# Mutations in a minibinder against an Enterococcus acetyltransferase

The target is [ribosomal protein bS18]-alanine N-acetyltransferase from Enterococcus.

Target sequence: MIKDKNNFTTDILSEILFQIADVSYPNGSPWSKVQWETDLELPHSFYFIDEQADKVVGFLACHLVVDEIEIMQVAVHPAQQKQGIAQQLLEQLASFAREKAAASIFLEVRESNQAAKKAYQKSGFEAIGVRKKYYHAPVEDAIIMLKKVR

Starting binder sequence: MDREEFLEKLREAASDISEQEAFHIVRQIVRETGESDPEKLVELFGEAYEKYRETGREEFKLL

This is the structural model for those sequences.
Amino acid sequence: MIKDKNNFTTDILSEILFQIADVSYPNGSPWSKVQWETDLELPHSFYFIDEQADKVVGFLACHLVVDEIEIMQVAVHPAQQKQGIAQQLLEQLASFAREKAAASIFLEVRESNQAAKKAYQKSGFEAIGVRKKYYHAPVEDAIIMLKKVR
Amino acid sequence: MDREEFLEKLREAASDISEQEAFHIVRQIVRETGESDPEKLVELFGEAYEKYRETGREEFKLL
């Protein structure tokens, strides 16, 4: 079942999101618990939280500004990976984007992350730009990818 | 404020800016400030555009 951030208290949800991100990303959670709390409180942040059998198994965090959606984070617990959860979250986001009359969805990925780039291309995203030296530890370019919604 | 109106206001500070470049700059403003109000974003755009013109094009490449 996909739930939004209003189904949780910020304190509880920020901990859950941190723990999933920390075990899902190669270098741990990109945000601290406090940064998760701050993002949860933003009026332009929206969350798609997949809860199965009373456990959060994955999420997608995004921002909607004007008519563009930026994917901030997508994470699926390692025990639940390769079951199409990330794809289902992206489909829910596409439905949300249409409901909000958004023009496009975009994101950034490390240039070296071929698996993510291929997965997003399969979902209709295309590379549209490069942010030089955007990432650190190690320094790396970001590829900007965009999916047109309308 | 719709997309067309928003872009028109941004172009008061950056008359020849492409839509892709304009939204790239706006995304940076949002990321750095947490601001999401279109009117506030328009207020911040002029200074952000000048910074982009000076160095940001070297850091951002359209494909």

All structures and binding outcomes here are predicted from modelled complexes, not measured.

## 1. Arg3 to Val

Mutating binder Arg3 to Val is predicted to be tolerated. In the first helix, Arg3 forms salt bridges with target Asp67 and Glu68. Valine gives these up but lies against target Val66 and Asp67, while binder Gln28 gains a hydrogen bond to target Arg131. These gains may offset the loss. The starting sequence remains the working design.

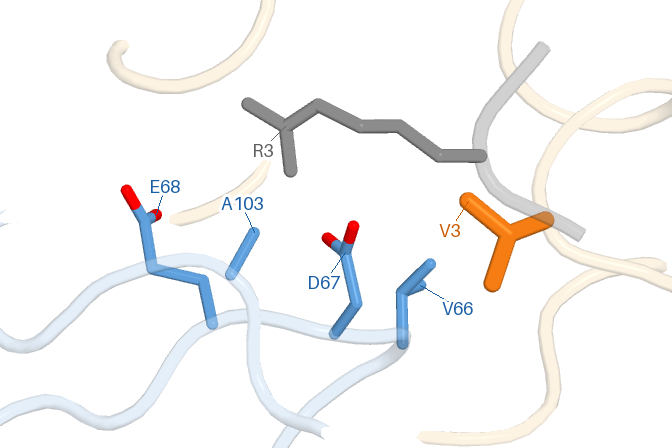
Arg3 to Val near target Val66, Asp67 and Glu68, with the old side chain gray, the new one orange and target residues blue. The close-ups each come from a single predicted structure, whose polar contacts are dashed; a bond that most other predictions lack is treated as absent in the text.

## 2. Leu41 to Phe

With Leu41 to Phe, predicted affinity decreases. This leucine in the binder's third helix only grazes target Val65, and the mutant cannot be placed reliably on the target. The larger ring may disturb the binder's own packing. Leu41 stays.

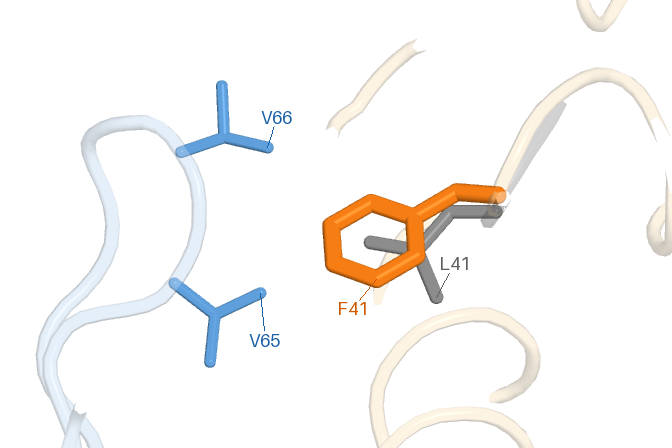
Leu41 to Phe beside target Val65 and Val66.

## 3. Arg31 to Leu

Arg31 to Leu is expected to give a much weaker binder. From the second helix, Arg31 pairs with target Glu70 and Glu108, despite the like charge of target Arg131 nearby. Leucine offers these acids neither charge nor a hydrogen bond, which may explain why no reliable complex emerges. The mutation is dropped.

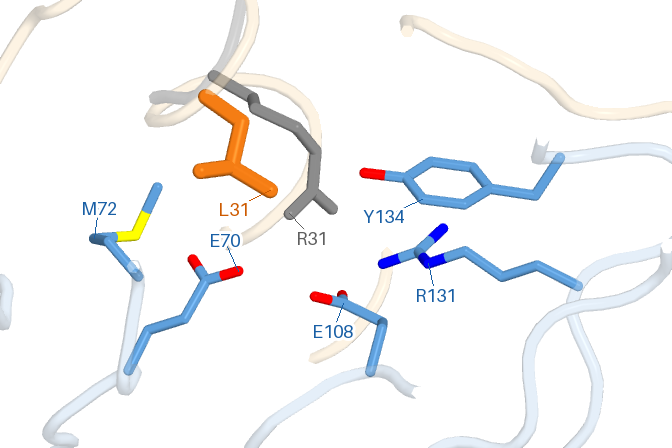
Arg31 to Leu, overlaid on the earlier pose, with target Glu70, Glu108 and Arg131.

## 4. Arg3 to Trp, Arg27 to His, Phe60 to Pro and Leu63 to Val

The modelled interface deteriorates sharply with these four mutations. They remove the arginines that pair with target Asp67 and Glu68, and alter tail residues that rest on target Ile144 and Ala127 through Val130. The mutant's position is uncertain and no single mutation can be blamed. None is kept.

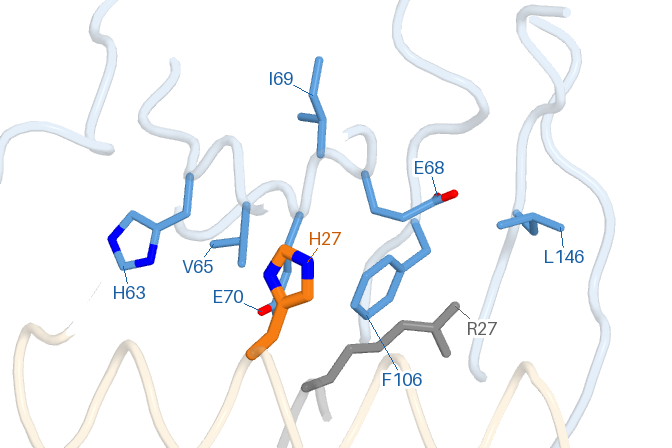
Arg27 to His among target His63, Val65, Glu68, Glu70 and Phe106.

## 5. Glu59 to Asp

Glu59 to Asp leaves predicted affinity about the same. Either residue in the binder's tail makes a backbone-to-backbone hydrogen bond with target Lys132, which should depend little on side-chain length. The working design is unchanged.

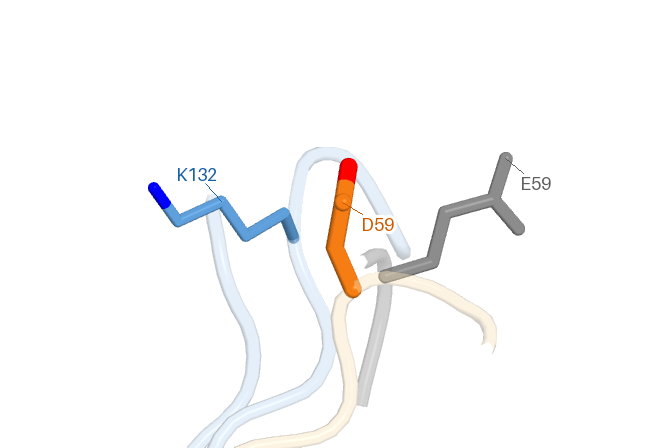
Glu59 to Asp next to target Lys132.

## 6. Phe6 to Ile, Phe23 to Gly, Arg31 to Gln and Phe60 to Leu

This combination is predicted to be severely damaging. It removes the rings resting on target Val66, Glu68 and Ile144, along with the charge facing Glu70 and Glu108. No dependable binding mode is found, and the individual effects cannot be separated. All four mutations are discarded.

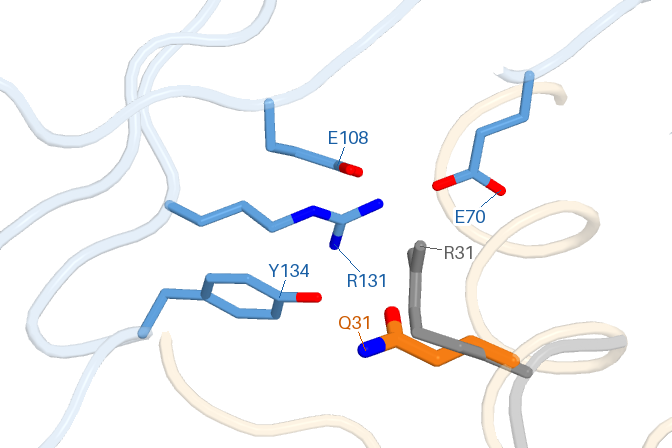
Arg31 to Gln, overlaid on the earlier pose, with target Glu70, Glu108 and Arg131.

## 7. Ala13 to Ser

Predicted affinity increases with Ala13 to Ser. Neither residue at this first-helix position keeps steady contact with the target. Elsewhere, binder His24 loses its hydrogen bond to target Arg131, and binder Leu63 leaves target Val130. The contacts do not explain the gain. This mutant becomes the working design.

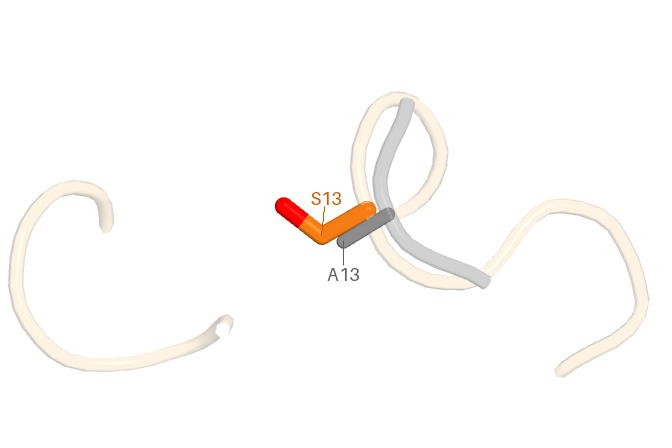
Ala13 to Ser, with no target residue close enough to be drawn.

## 8. Phe23 to Val

The Phe23 to Val mutant is expected to be a far weaker binder. The phenylalanine extends from the second helix to lie against target Glu68. Short, branched valine probably cannot cover that surface and suits a helix less well, and the modelled complex becomes unreliable. Phe23 is retained.

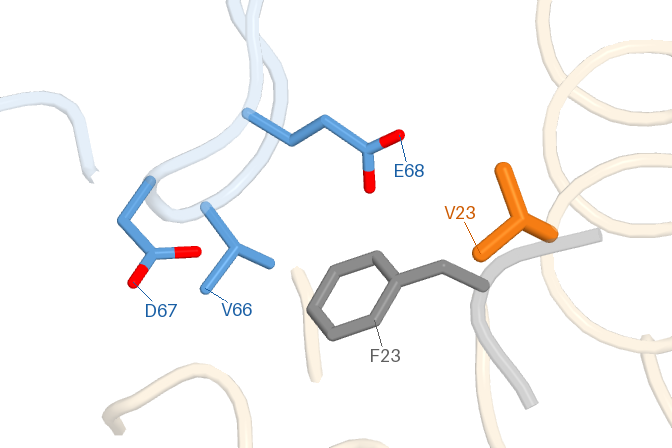
Phe23 to Val near target Val66, Asp67 and Glu68.

## 9. Arg27 to Trp

Arg27 to Trp is predicted to be advantageous. In the second helix, the arginine forms a salt bridge with target Glu68 and touches Phe106. Tryptophan spreads across target His63, Val65, Glu68, Glu70 and Phe106, and hydrogen-bonds to Glu68. Its broad ring system seems to fill this strand surface while still providing a polar partner.

Binder Phe23 now also reaches target Val66 and binder Arg3 bridges to Glu68, while binder His24 loses contact with target Arg131. Trp27 joins Ser13 in the working design.

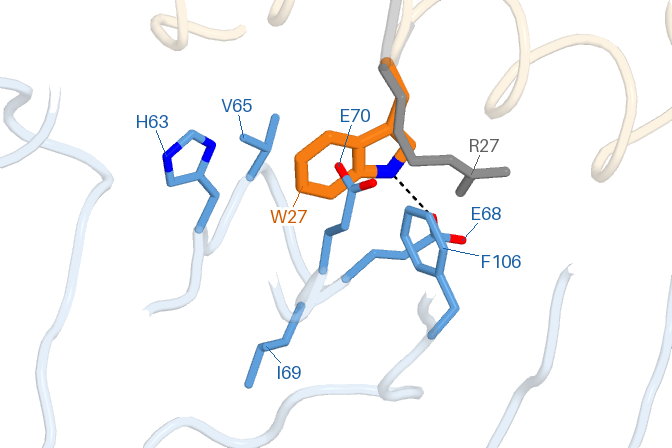
Arg27 to Trp against target His63, Val65, Glu68, Glu70 and Phe106.

## 10. Trp27 to Tyr

Predicted affinity falls steeply with Trp27 to Tyr. Tyrosine still touches target Val65, Glu68, Glu70 and Phe106, and hydrogen-bonds to the backbone of Val65 and Glu68, but it misses His63. The shape of tryptophan may matter, although the contact changes look modest for so large a drop. Trp27 stays.

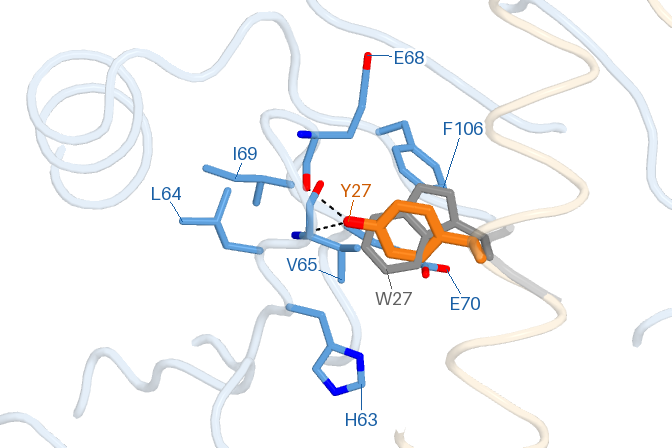
Trp27 to Tyr with target His63, Val65, Glu68, Glu70 and Phe106.

## 11. Trp27 to Arg, Gly34 to Gln, Glu59 to Asp and Leu63 to Ile

Together these mutations are expected to give a weaker binder. Arg27 recovers its salt bridge with target Glu68 but gives up tryptophan's wider coverage. Binder Arg3 loses its bridge to Glu68, and Phe23 leaves target Val66. Gln34 reaches target Leu42, while Asp59 and Ile63 preserve their predecessors' contacts. Mutant 9 points to the loss of tryptophan as the likely cause, though it is not isolated here. The set is rejected.

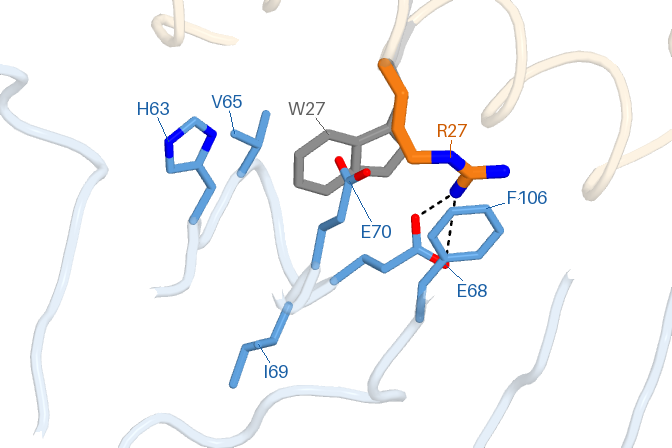
Trp27 to Arg with target His63, Val65, Glu68, Glu70 and Phe106.

## 12. Ser36 to Asn

The modelled interface deteriorates with Ser36 to Asn. From the loop after the second helix, serine both touches and hydrogen-bonds to target His44. Asparagine keeps the contact but not the bond, suggesting that the short hydroxyl side chain has the better geometry. Ser36 is kept.

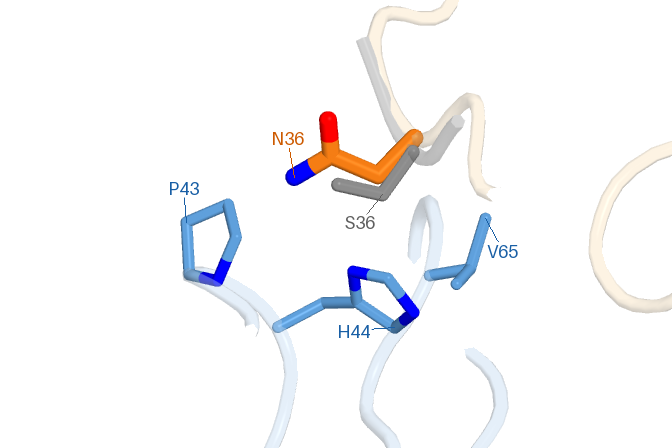
Ser36 to Asn beside target Pro43, His44 and Val65.

## 13. Phe23 to Tyr

Phe23 to Tyr is predicted to be roughly neutral. The ring stays against target Glu68, trading contact with Val66 for a hydrogen bond to Asp67, and binder Phe60 gains contact with target Arg131. Taken with the valine result, this suggests that the ring is what matters. The working design keeps phenylalanine.

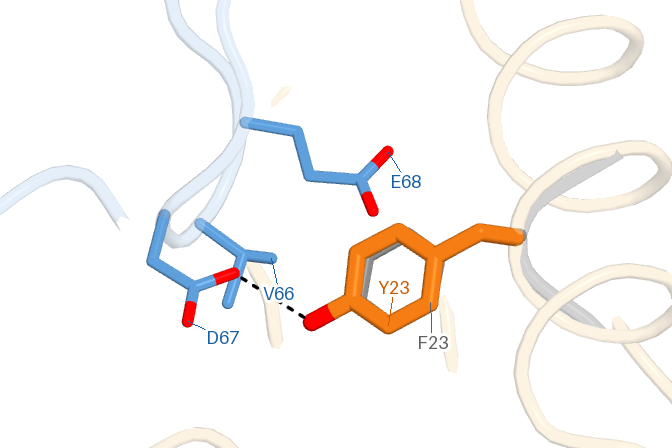
Phe23 to Tyr near target Val66, Asp67 and Glu68.

## 14. Lys61 to Leu

Predicted affinity hardly moves with Lys61 to Leu. The backbone hydrogen bond to target Val130 persists, and leucine adds contact with target Lys132. As at position 59, the tail appears to bind here mainly through its backbone. The mutation is not adopted.

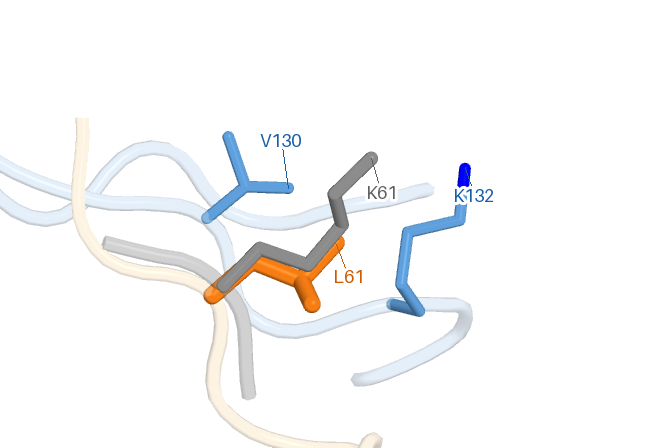
Lys61 to Leu alongside target Val130 and Lys132.

## 15. Arg3 to Tyr

Arg3 to Tyr is predicted to be highly damaging. Tyrosine replaces the salt bridges with contacts to target Val66, Asp67, Glu68 and Ala103, including a hydrogen bond to Glu68. Meanwhile, binder Trp27 loses its bond to Glu68 and its contact with Phe106, and Phe23 leaves Val66. Since valine is tolerated in the starting design, the ring's disturbance of these neighbours is a likelier cause than lost charge alone. Arg3 remains.

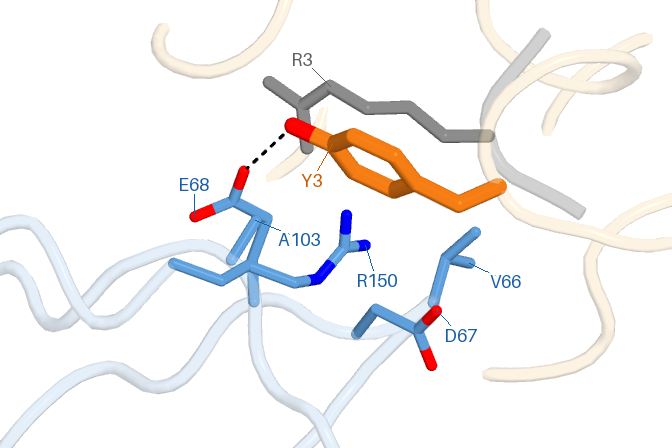
Arg3 to Tyr among target Val66, Asp67, Glu68 and Ala103.

## 16. Arg31 to Tyr, Gly34 to His, Arg57 to Gly and Glu59 to Pro

The modelled interface improves with these four mutations. Tyr31 gives up the salt bridges but lies against target Glu70 and hydrogen-bonds to it, with no positive charge to oppose target Arg131. In the following loop, His34 rests on target Thr38 and Leu42, whereas glycine only brushes Leu42 and His44.

Position 57 has no steady contact before or after. Pro59, which lacks a backbone NH, makes no bond to target Lys132, and binder Lys61 and Leu63 also lose their backbone bonds to the target. Gains at positions 31 and 34 may outweigh the looser tail, but no mutation is isolated. All four enter the working design.

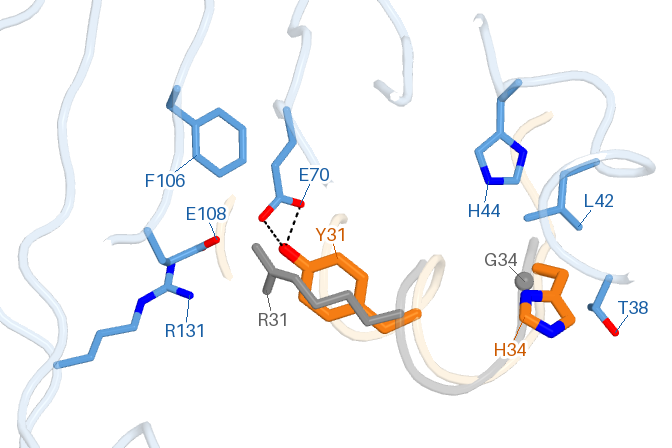
Arg31 to Tyr and Gly34 to His with target Thr38, Leu42, His44, Glu70 and Arg131.

## 17. Arg3 to Tyr, Phe23 to Gln, Tyr31 to Phe and Leu41 to Phe

This mutant is expected to be a much weaker binder. It removes the charge facing target Asp67 and Glu68, the ring on Val66 and Glu68, and the hydroxyl facing Glu70, and its placement is unreliable. Tyr3 and Phe41 are each predicted to be harmful alone, so the other two mutations cannot be judged. None is carried forward.

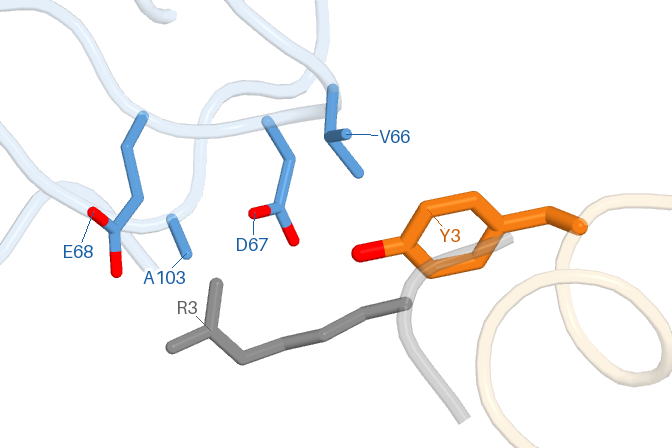
Arg3 to Tyr, overlaid on the earlier pose, with target Val66, Asp67, Glu68 and Ala103.

## 18. Trp27 to Asn

With Trp27 to Asn, predicted affinity decreases greatly and no credible complex is obtained. Asparagine can donate a hydrogen bond but is probably too small to span the target surface between His63 and Phe106. Trp27 is retained.

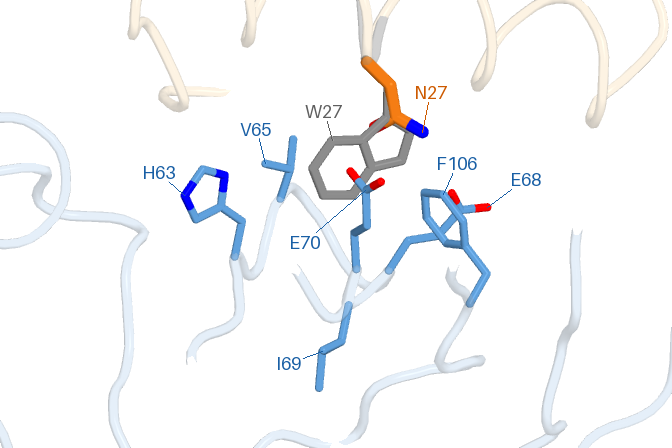
Trp27 to Asn, overlaid on the earlier pose, with target His63, Val65, Glu68, Glu70 and Phe106.

## The final design and what the target prefers

Mutant 16 is the best design overall, carrying Ser13, Trp27, Tyr31, His34, Gly57 and Pro59. Its interface is modelled with confidence, and it is expected to be a far stronger binder than the starting design.

Final sequence: MDREEFLEKLRESASDISEQEAFHIVWQIVYETHESDPEKLVELFGEAYEKYRETGGEPFKLL

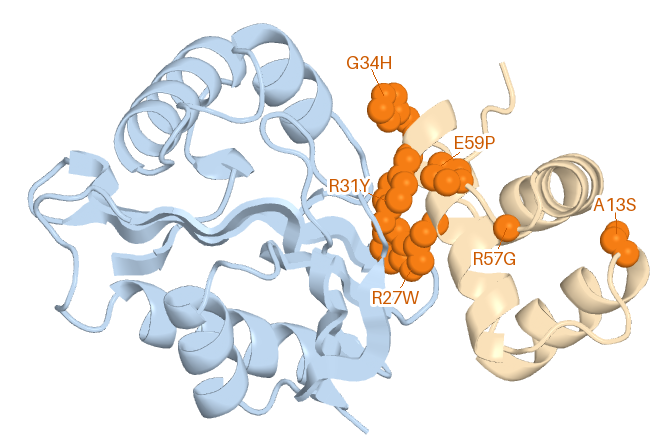
The final complex, with the target pale blue, the binder pale orange and side chains that differ from the start as orange spheres.

The predictions favor a binder centred on the target's stretch from His63 to Glu70 and the adjacent Phe106. Tryptophan at binder position 27 covers this surface and bonds to Glu68. Position 23 prefers an aromatic ring, while binder Phe6, Val30 and Pro38 supply nonpolar contact with target Val65 and Val66.

Around this centre, the predictions favor arginine or tyrosine at position 31 as a partner for target Glu70, and serine at 36 for target His44. Arginine at 3 suits target Asp67 and Glu68, although valine is tolerated in the starting design. Histidine at 34 adds contact with target Thr38 and Leu42, but its separate benefit is untested. The tail's backbone bonds appear dispensable in the final design.

The predictions argue against tyrosine at binder position 3, valine at 23, tyrosine or asparagine at 27, leucine at 31, asparagine at 36 and phenylalanine at 41. They also disfavor added contacts that come at the expense of those made by Trp27.